Designing a nanobody against a DUF1801 domain-containing protein

The target, a DUF1801 domain-containing protein from Flavobacteriaceae: MKTIDGYIDEASEVTIPIISHLRVLIHKASPEITENIKWNSPSFELDGKIICSIMAFKKHVNFMFSHGKQFRDNPNLLVNIGEKFNMKGIKQITKISDLPDDKILIKYIQEAVRFSKGY

The starting nanobody (VHH), 120 residues long: QVQLQESGGGLVQAGGSLRLSCAASGSISSLLSLGWYRQAPGKQRELLASIGSKGNTNYADSVKDRFTISRDNAKNTVYLQINSLKPEDTAVYYCNSLRLRDSGNTVDYWGQGTQVTVSS

Structure prediction before any mutation:
Amino acid sequence: MKTIDGYIDEASEVTIPIISHLRVLIHKASPEITENIKWNSPSFELDGKIICSIMAFKKHVNFMFSHGKQFRDNPNLLVNIGEKFNMKGIKQITKISDLPDDKILIKYIQEAVRFSKGY
Amino acid sequence: QVQLQESGGGLVQAGGSLRLSCAASGSISSLLSLGWYRQAPGKQRELLASIGSKGNTNYADSVKDRFTISRDNAKNTVYLQINSLKPEDTAVYYCNSLRLRDSGNTVDYWGQGTQVTVSS
């Protein structure tokens, strides 16, 4: 698969709504973010740098930020899911209600964009 | 580019129902997302419901048991069925679409809105 549409076509019934919801919120947070597939998973990029990624499994989704360390001042809003990979994200998402409110999630994505631009 | 036109608003008594329609000037089958928002006077525009290209839906908690979004790709139209209406549902209702560009980024399109007024 070479597109996020192709990734979704192969995803499970449980995870399709979650992947699709995250995809839309990421684009609403920053219209300039572009989609890609890296390491067989959706990658969302700005100026060639990965901002965040989605990894779907049979029954759950993990949502990861490449610059998750910049959120350390607000650790109660995100769960560290990639401590050995030096990433922050939200893991074991089995339904949309496992995610923070849309406004909060958009804020995290916008912060990741800001850090990517060197702020 | 996509042009969106809402219809189906109007005055309705509390407890009543309306079906809002959003006609698109082009194919909606390739759009990443189609959605309905509303804005009451003095408030921020809020997302009510969205439907993705695979038919997956999402609803705001405040409306999830009363509102239903659907799409008809052959007619290039998205619908919002709004039931059990309350005076607090009074607002301008907007259709929105999100198109994925070939470059992989996106653009939003908005309709002009349709007024829904719910009398007590």

The site spans the target's helical residues from Asp5 to Lys28, a loop from Pro31 to Ile33, and strand residues Thr34 and Glu35. Numbering runs sequentially along each chain, without an antibody scheme. All structures and effects on binding here are computed predictions, not measurements. Each step makes replacements in the working design, the best nanobody so far, and is compared with it.

Step 1. Is Thr106→Ser a gain-of-affinity replacement? Result: No, predicted affinity falls sharply. In CDR3, Thr106 rests against the target's His27 and forms a backbone hydrogen bond with its Pro31. With serine, no reliable binding position emerges. Serine keeps the hydroxyl but lacks the methyl group, which may help with packing or hold the backbone in shape.

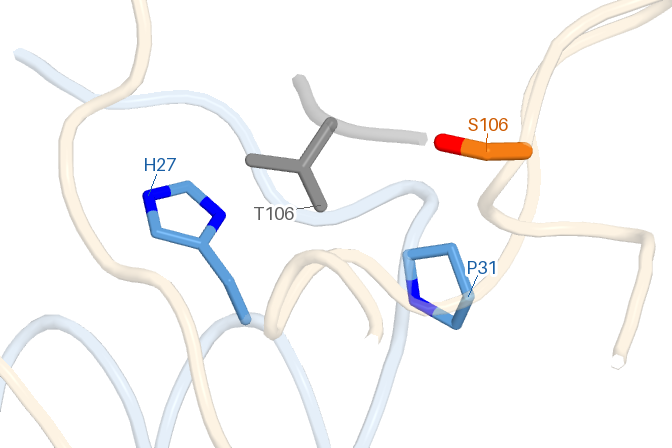
Thr106→Ser laid onto the earlier pose near target His27 and Pro31, with the old side chain gray, the new one orange and target residues blue. Each close-up shows one of several predicted models, with close polar atoms joined by dashes; the text follows the consensus of the predictions, so the two can differ.

Step 2. Can you tell me whether Ser33→Thr + Leu100→Ile + Asp108→Thr affects binding? Result: It seems to: predicted binding weakens greatly. Ser33 in CDR1 lies against the target's Val24, while in CDR3 Leu100 meets target Glu35 and Asp108 grazes target Lys28. The variant cannot be placed with confidence. Every new side chain branches next to the backbone, and a negative charge near Lys28 disappears, but these effects cannot be separated.

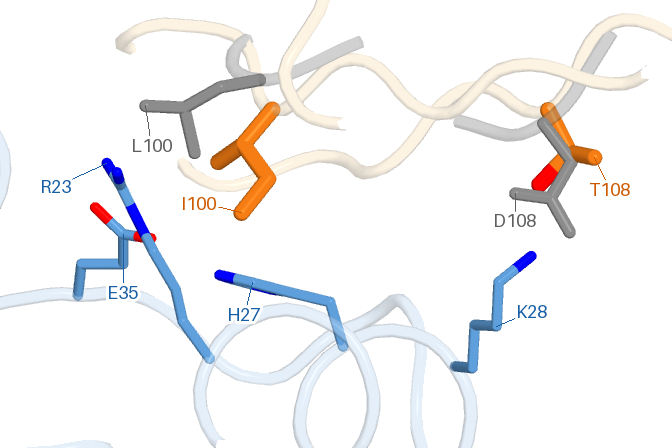
Leu100→Ile and Asp108→Thr laid onto the earlier pose near target Arg23, His27, Lys28 and Glu35.

Step 3. Would you keep the Gly104→Pro variant or drop it? Result: Drop it; modelled binding suffers badly. Gly104 in CDR3 hydrogen-bonds, backbone to backbone, with the target's strand residue Glu35. The proline variant finds no dependable pose. Adding a side chain here, especially a rigid ring, may prevent the backbone shape that this pairing needs.

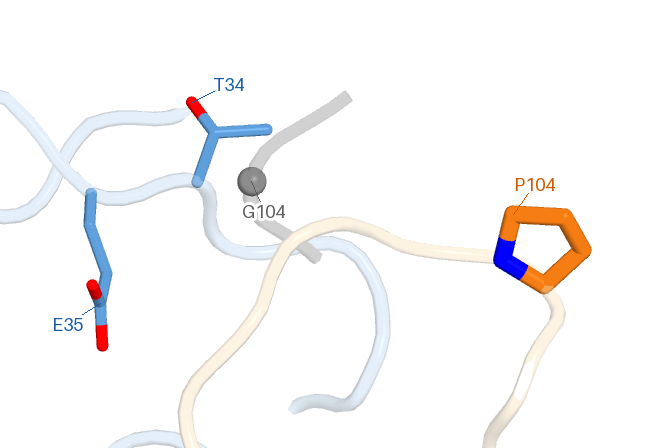
Gly104→Pro laid onto the earlier pose beside target Thr34 and Glu35.

Step 4. Does Asn56→Ile raise affinity? Result: No, it is predicted to reduce affinity heavily. Asn56 in CDR2 only brushes the target's Pro17 and Ser20, yet with isoleucine the whole arrangement becomes uncertain. Such light contacts do not explain the loss; perhaps the polar asparagine supports the loop's shape.

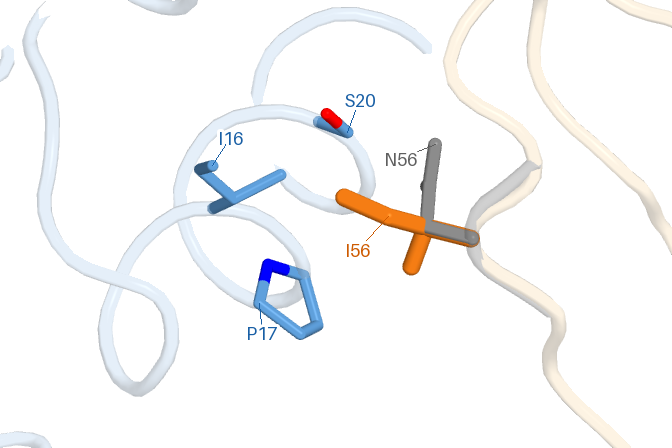
Asn56→Ile laid onto the earlier pose near target Ile16, Pro17 and Ser20.

Step 5. Does Leu32→Lys + Asn56→Thr + Asn105→Ser change how the nanobody binds? Result: It seems to: computed binding is much weaker. Leu32 in CDR1 leans on the target's Arg23, Asn56 skims target Pro17 and Ser20, and Asn105 in CDR3 sits against target Glu32. No convincing complex is found for the variant. Lysine could be repelled by the positive Arg23, though no replacement can be singled out.

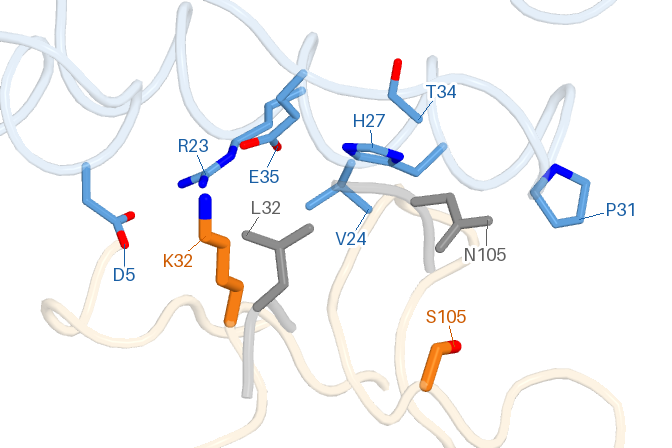
Leu32→Lys and Asn105→Ser laid onto the earlier pose, with target residues including Arg23, His27, Pro31 and Glu35.

Step 6. Would you keep or drop Ser33→Val? Result: Drop it; binding is expected to suffer greatly. Valine might seem a natural hydrophobic partner for the target's Val24, which Ser33 touches, but the variant has no trustworthy pose. The spot may be too tight for a branched side chain, or serine's hydroxyl may matter.

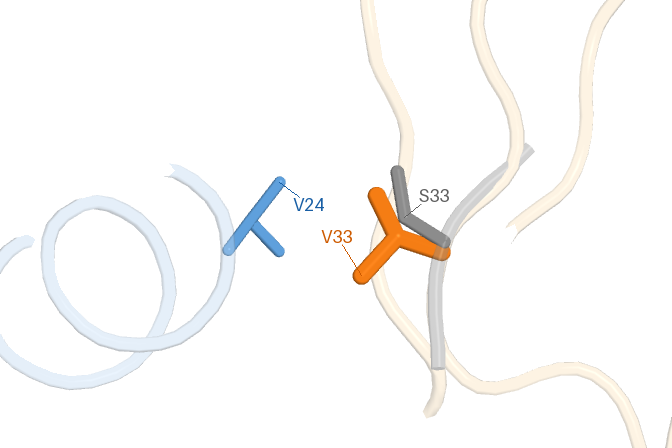
Ser33→Val laid onto the earlier pose beside target Val24.

Step 7. Is Gly104→Met a gain-of-affinity replacement? Result: No, predicted affinity drops steeply. Glycine's backbone pairing with target Glu35 gives way to an unresolved binding position. Methionine, unlike proline, retains the backbone NH, so the shared problem is probably the loss of glycine's small size or conformational freedom.

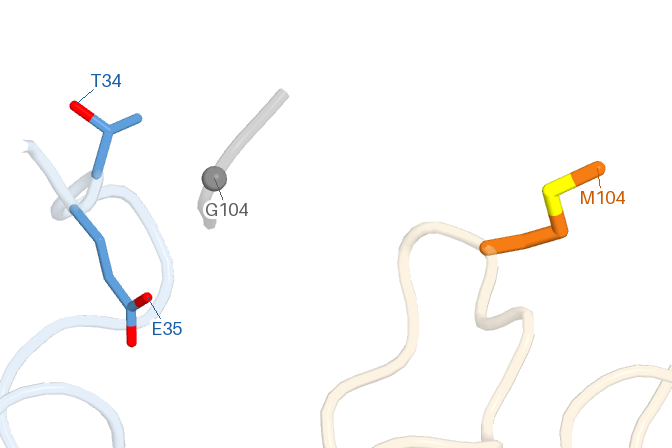
Gly104→Met laid onto the earlier pose beside target Thr34 and Glu35.

Step 8. Can you tell me whether Leu32→Val affects binding? Result: It seems to: modelled binding weakens markedly. Leucine lies against the target's Arg23, whereas the valine variant cannot be docked reliably. Both are hydrophobic, so leucine's longer reach or its effect on the shape of CDR1 may be what counts.

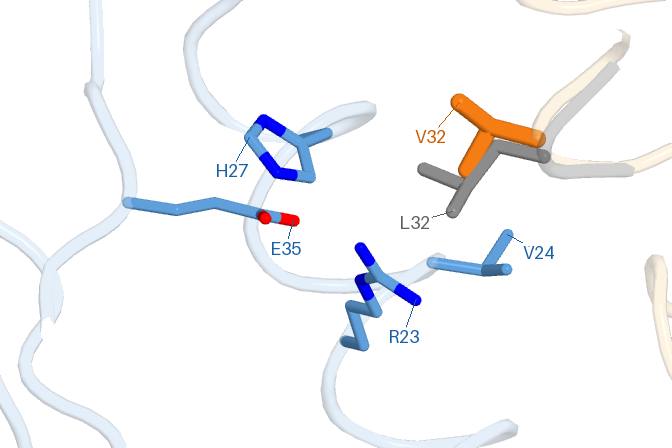
Leu32→Val laid onto the earlier pose near target Arg23, Val24, His27 and Glu35.

Step 9. Would you keep the Asn105→Tyr variant? Result: Drop it; predicted binding is far poorer. Asn105 nestles against the target's Glu32, and tyrosine leaves the pose in doubt. A large ring may be hard to fit between binder residues 104 and 106, whose backbones both bond to the target. The starting sequence remains the working design.

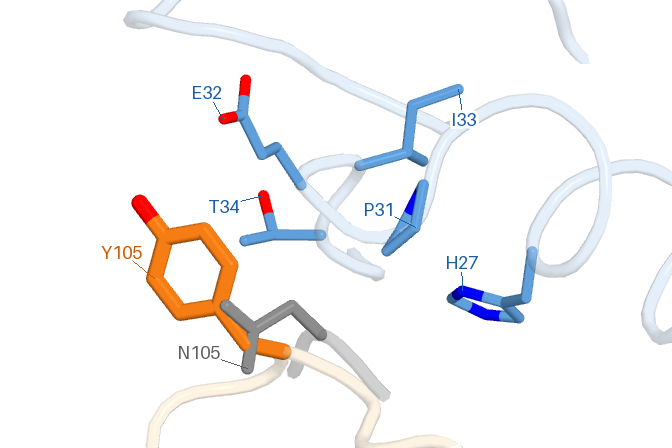
Asn105→Tyr beside target His27 and Pro31 through Thr34.

Step 10. Does Leu32→Ile + Lys54→Arg + Asn105→Ser raise affinity? Result: Yes, predicted affinity improves, and this becomes the working design. Ile32 keeps the contact with target Arg23. In CDR2, Arg54 preserves lysine's salt bridge to target Asp9 and also presses against Asp5 and Asp9. Ser105 only skims the target from Pro31 to Thr34. Elsewhere, binder Ser53 gains a hydrogen bond to Asp5, binder Asn56 meets Ile16 and hydrogen-bonds to Ser20, and binder Ser33 loses Val24. Arginine's broad, positive tip plausibly suits this acidic patch, but the gain belongs to the combination.

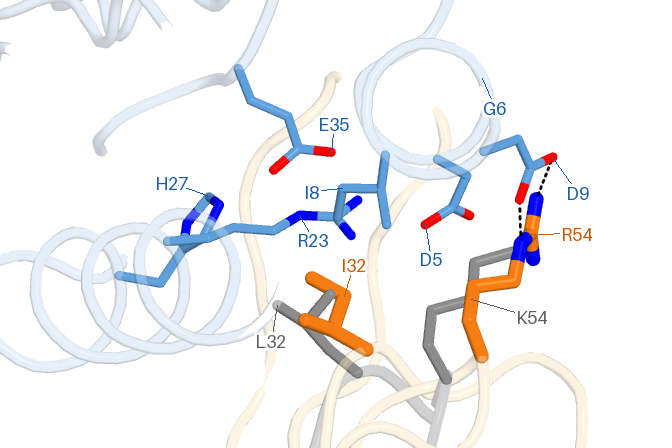
Lys54→Arg and Leu32→Ile, with target residues including Asp5, Ile8, Asp9 and Arg23.

Step 11. Does Gly52→Leu make a difference to binding? Result: It seems to: modelled binding improves, and the replacement is carried forward. Gly52 in CDR2 has no steady contact, while leucine reaches the target's Ser20, probably filling empty space against the helix. Binder Ser33 regains target Val24, although the contacts just acquired by binder Ser53 and Asn56 disappear. Better packing apparently outweighs those losses.

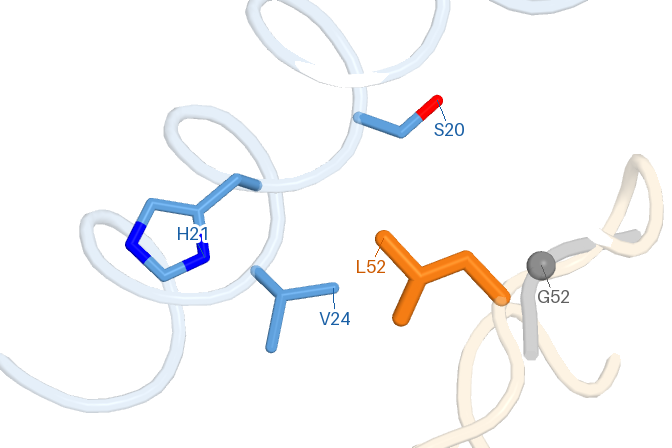
Gly52→Leu beside target Ser20, His21 and Val24.

Step 12. Would you keep or drop Ser33→Thr + Leu52→Ile + Arg54→Asn? Result: Drop it; computed binding suffers severely. In the working design, Arg54 bridges to target Asp9, hydrogen-bonds to the backbone of Asp5 and lies against Ile8. The shorter, neutral asparagine merely grazes Ile8, Asp9 and Ile16. The packing of binder residue 33 on Val24, and of residue 52 on Ser20, also fades to a light touch. Losing the charge is a likely contributor, but all three positions loosen together.

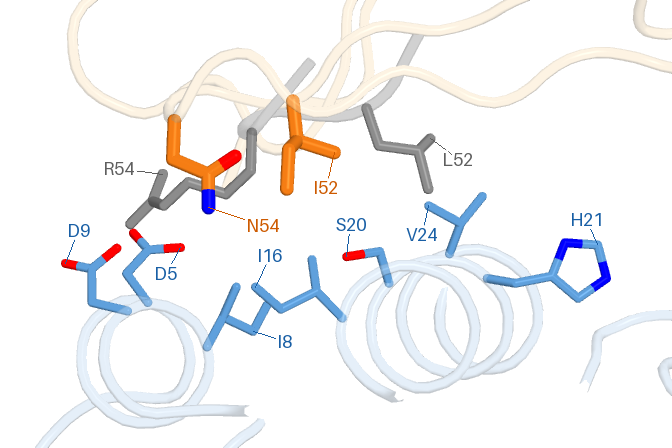
Arg54→Asn and Leu52→Ile, with target residues including Asp5, Ile8, Asp9, Ile16 and Ser20.

Step 13. Is Ile32→Trp + Arg54→Met + Thr106→Lys a gain-of-affinity combination? Result: No, predicted affinity is far lower. These positions hold the target's Arg23, its Asp5 to Asp9 patch, and its His27 and Pro31, respectively. The variant has no credible pose. Tryptophan adds bulk, methionine cannot form a salt bridge, and lysine brings length and charge beside His27; any of these could be responsible.

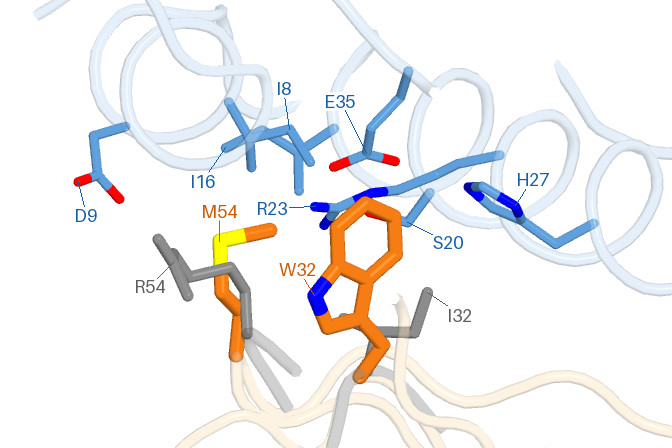
Ile32→Trp and Arg54→Met laid onto the earlier pose, with target residues including Ile8, Asp9, Arg23 and His27.

Step 14. Can you tell me whether Ser105→Gly affects binding? Result: It seems to: predicted binding weakens greatly. Serine lightly touches target His27 and Pro31 through Thr34, and glycine retains all but His27. However, binder Gly104 loses its backbone bond to Glu35, and binder Ser33 comes away from Val24. Consecutive glycines may leave CDR3 too flexible to stay paired with the strand.

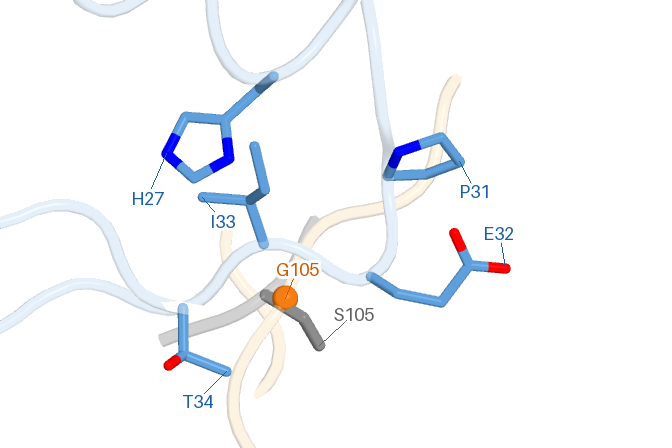
Ser105→Gly beside target His27 and Pro31 through Thr34.

Step 15. Would you keep the Leu98→Asn variant or drop it? Result: Drop it; modelled binding is much worse. Leu98 in CDR3 covers the target's Val24, and with asparagine no binding position is well supported. A polar amide is presumably a poor substitute against this hydrophobic side chain.

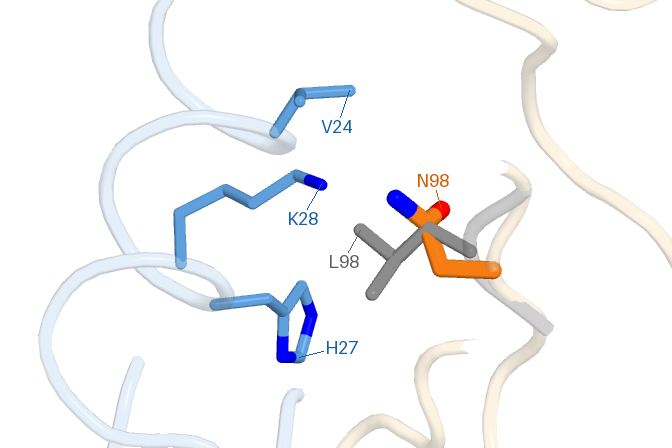
Leu98→Asn laid onto the earlier pose near target Val24, His27 and Lys28.

Step 16. Is Ile32→Leu a gain-of-affinity replacement? Result: Yes, predicted affinity improves, and the replacement is kept. Isoleucine sits against the target's Arg23, while the restored leucine only brushes Arg23, Val24 and His27. Binder Leu98, meanwhile, gains packing against target Lys28. The benefit may be indirect: leucine, branching farther from the backbone than isoleucine or valine, could let the neighboring loops settle better.

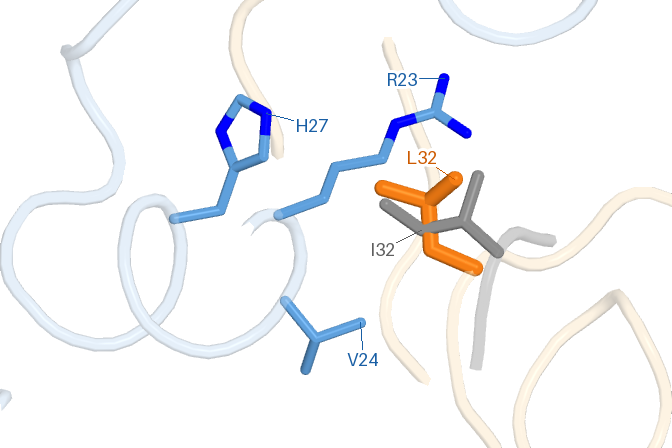
Ile32→Leu beside target Arg23, Val24 and His27.

The best design overall carries Gly52→Leu + Lys54→Arg + Asn105→Ser. It has a confidently modelled interface and is predicted to bind far better than the starting nanobody.

Its sequence: QVQLQESGGGLVQAGGSLRLSCAASGSISSLLSLGWYRQAPGKQRELLASILSRGNTNYADSVKDRFTISRDNAKNTVYLQINSLKPEDTAVYYCNSLRLRDSGSTVDYWGQGTQVTVSS

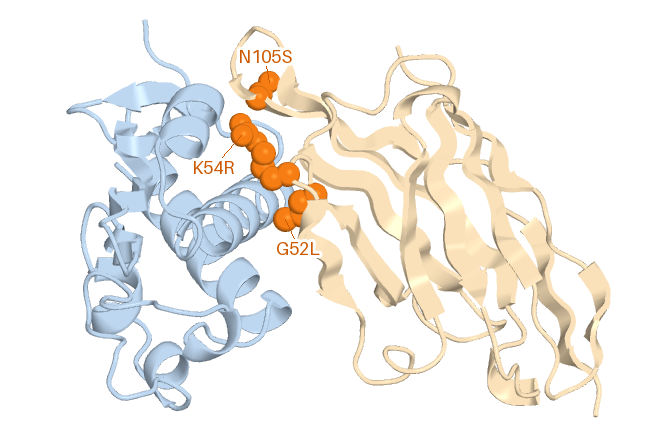
The final complex, with the target pale blue, the binder pale orange and the side chains that differ from the start as orange spheres.

What does this target want from a binder? The predictions favor a long, positive side chain at binder position 54, where arginine forms salt bridges with target Asp5 and Asp9 and lies against Ile8 and Ile16. Along the helix they favor leucine at 52 and 98 and a small serine at 33, all meeting target Val24, with Asn56 against Pro17 and leucine at 32 nearby. The target's Lys28 takes a hydrogen bond from binder Asn96 and a salt bridge from Asp108, though neither is tested alone.

At the target's loop and strand, the predictions favor Gly104 and Thr106 for backbone pairing with Glu35 and Pro31, a small polar residue such as serine between them, and Leu100 against Glu35. They argue against valine at 32 or 33, isoleucine at 56, asparagine at 98, proline or methionine at 104, tyrosine or glycine at 105, and serine at 106. Removing the positive charge at 54 also looks unfavorable, although that evidence comes only from combined replacements.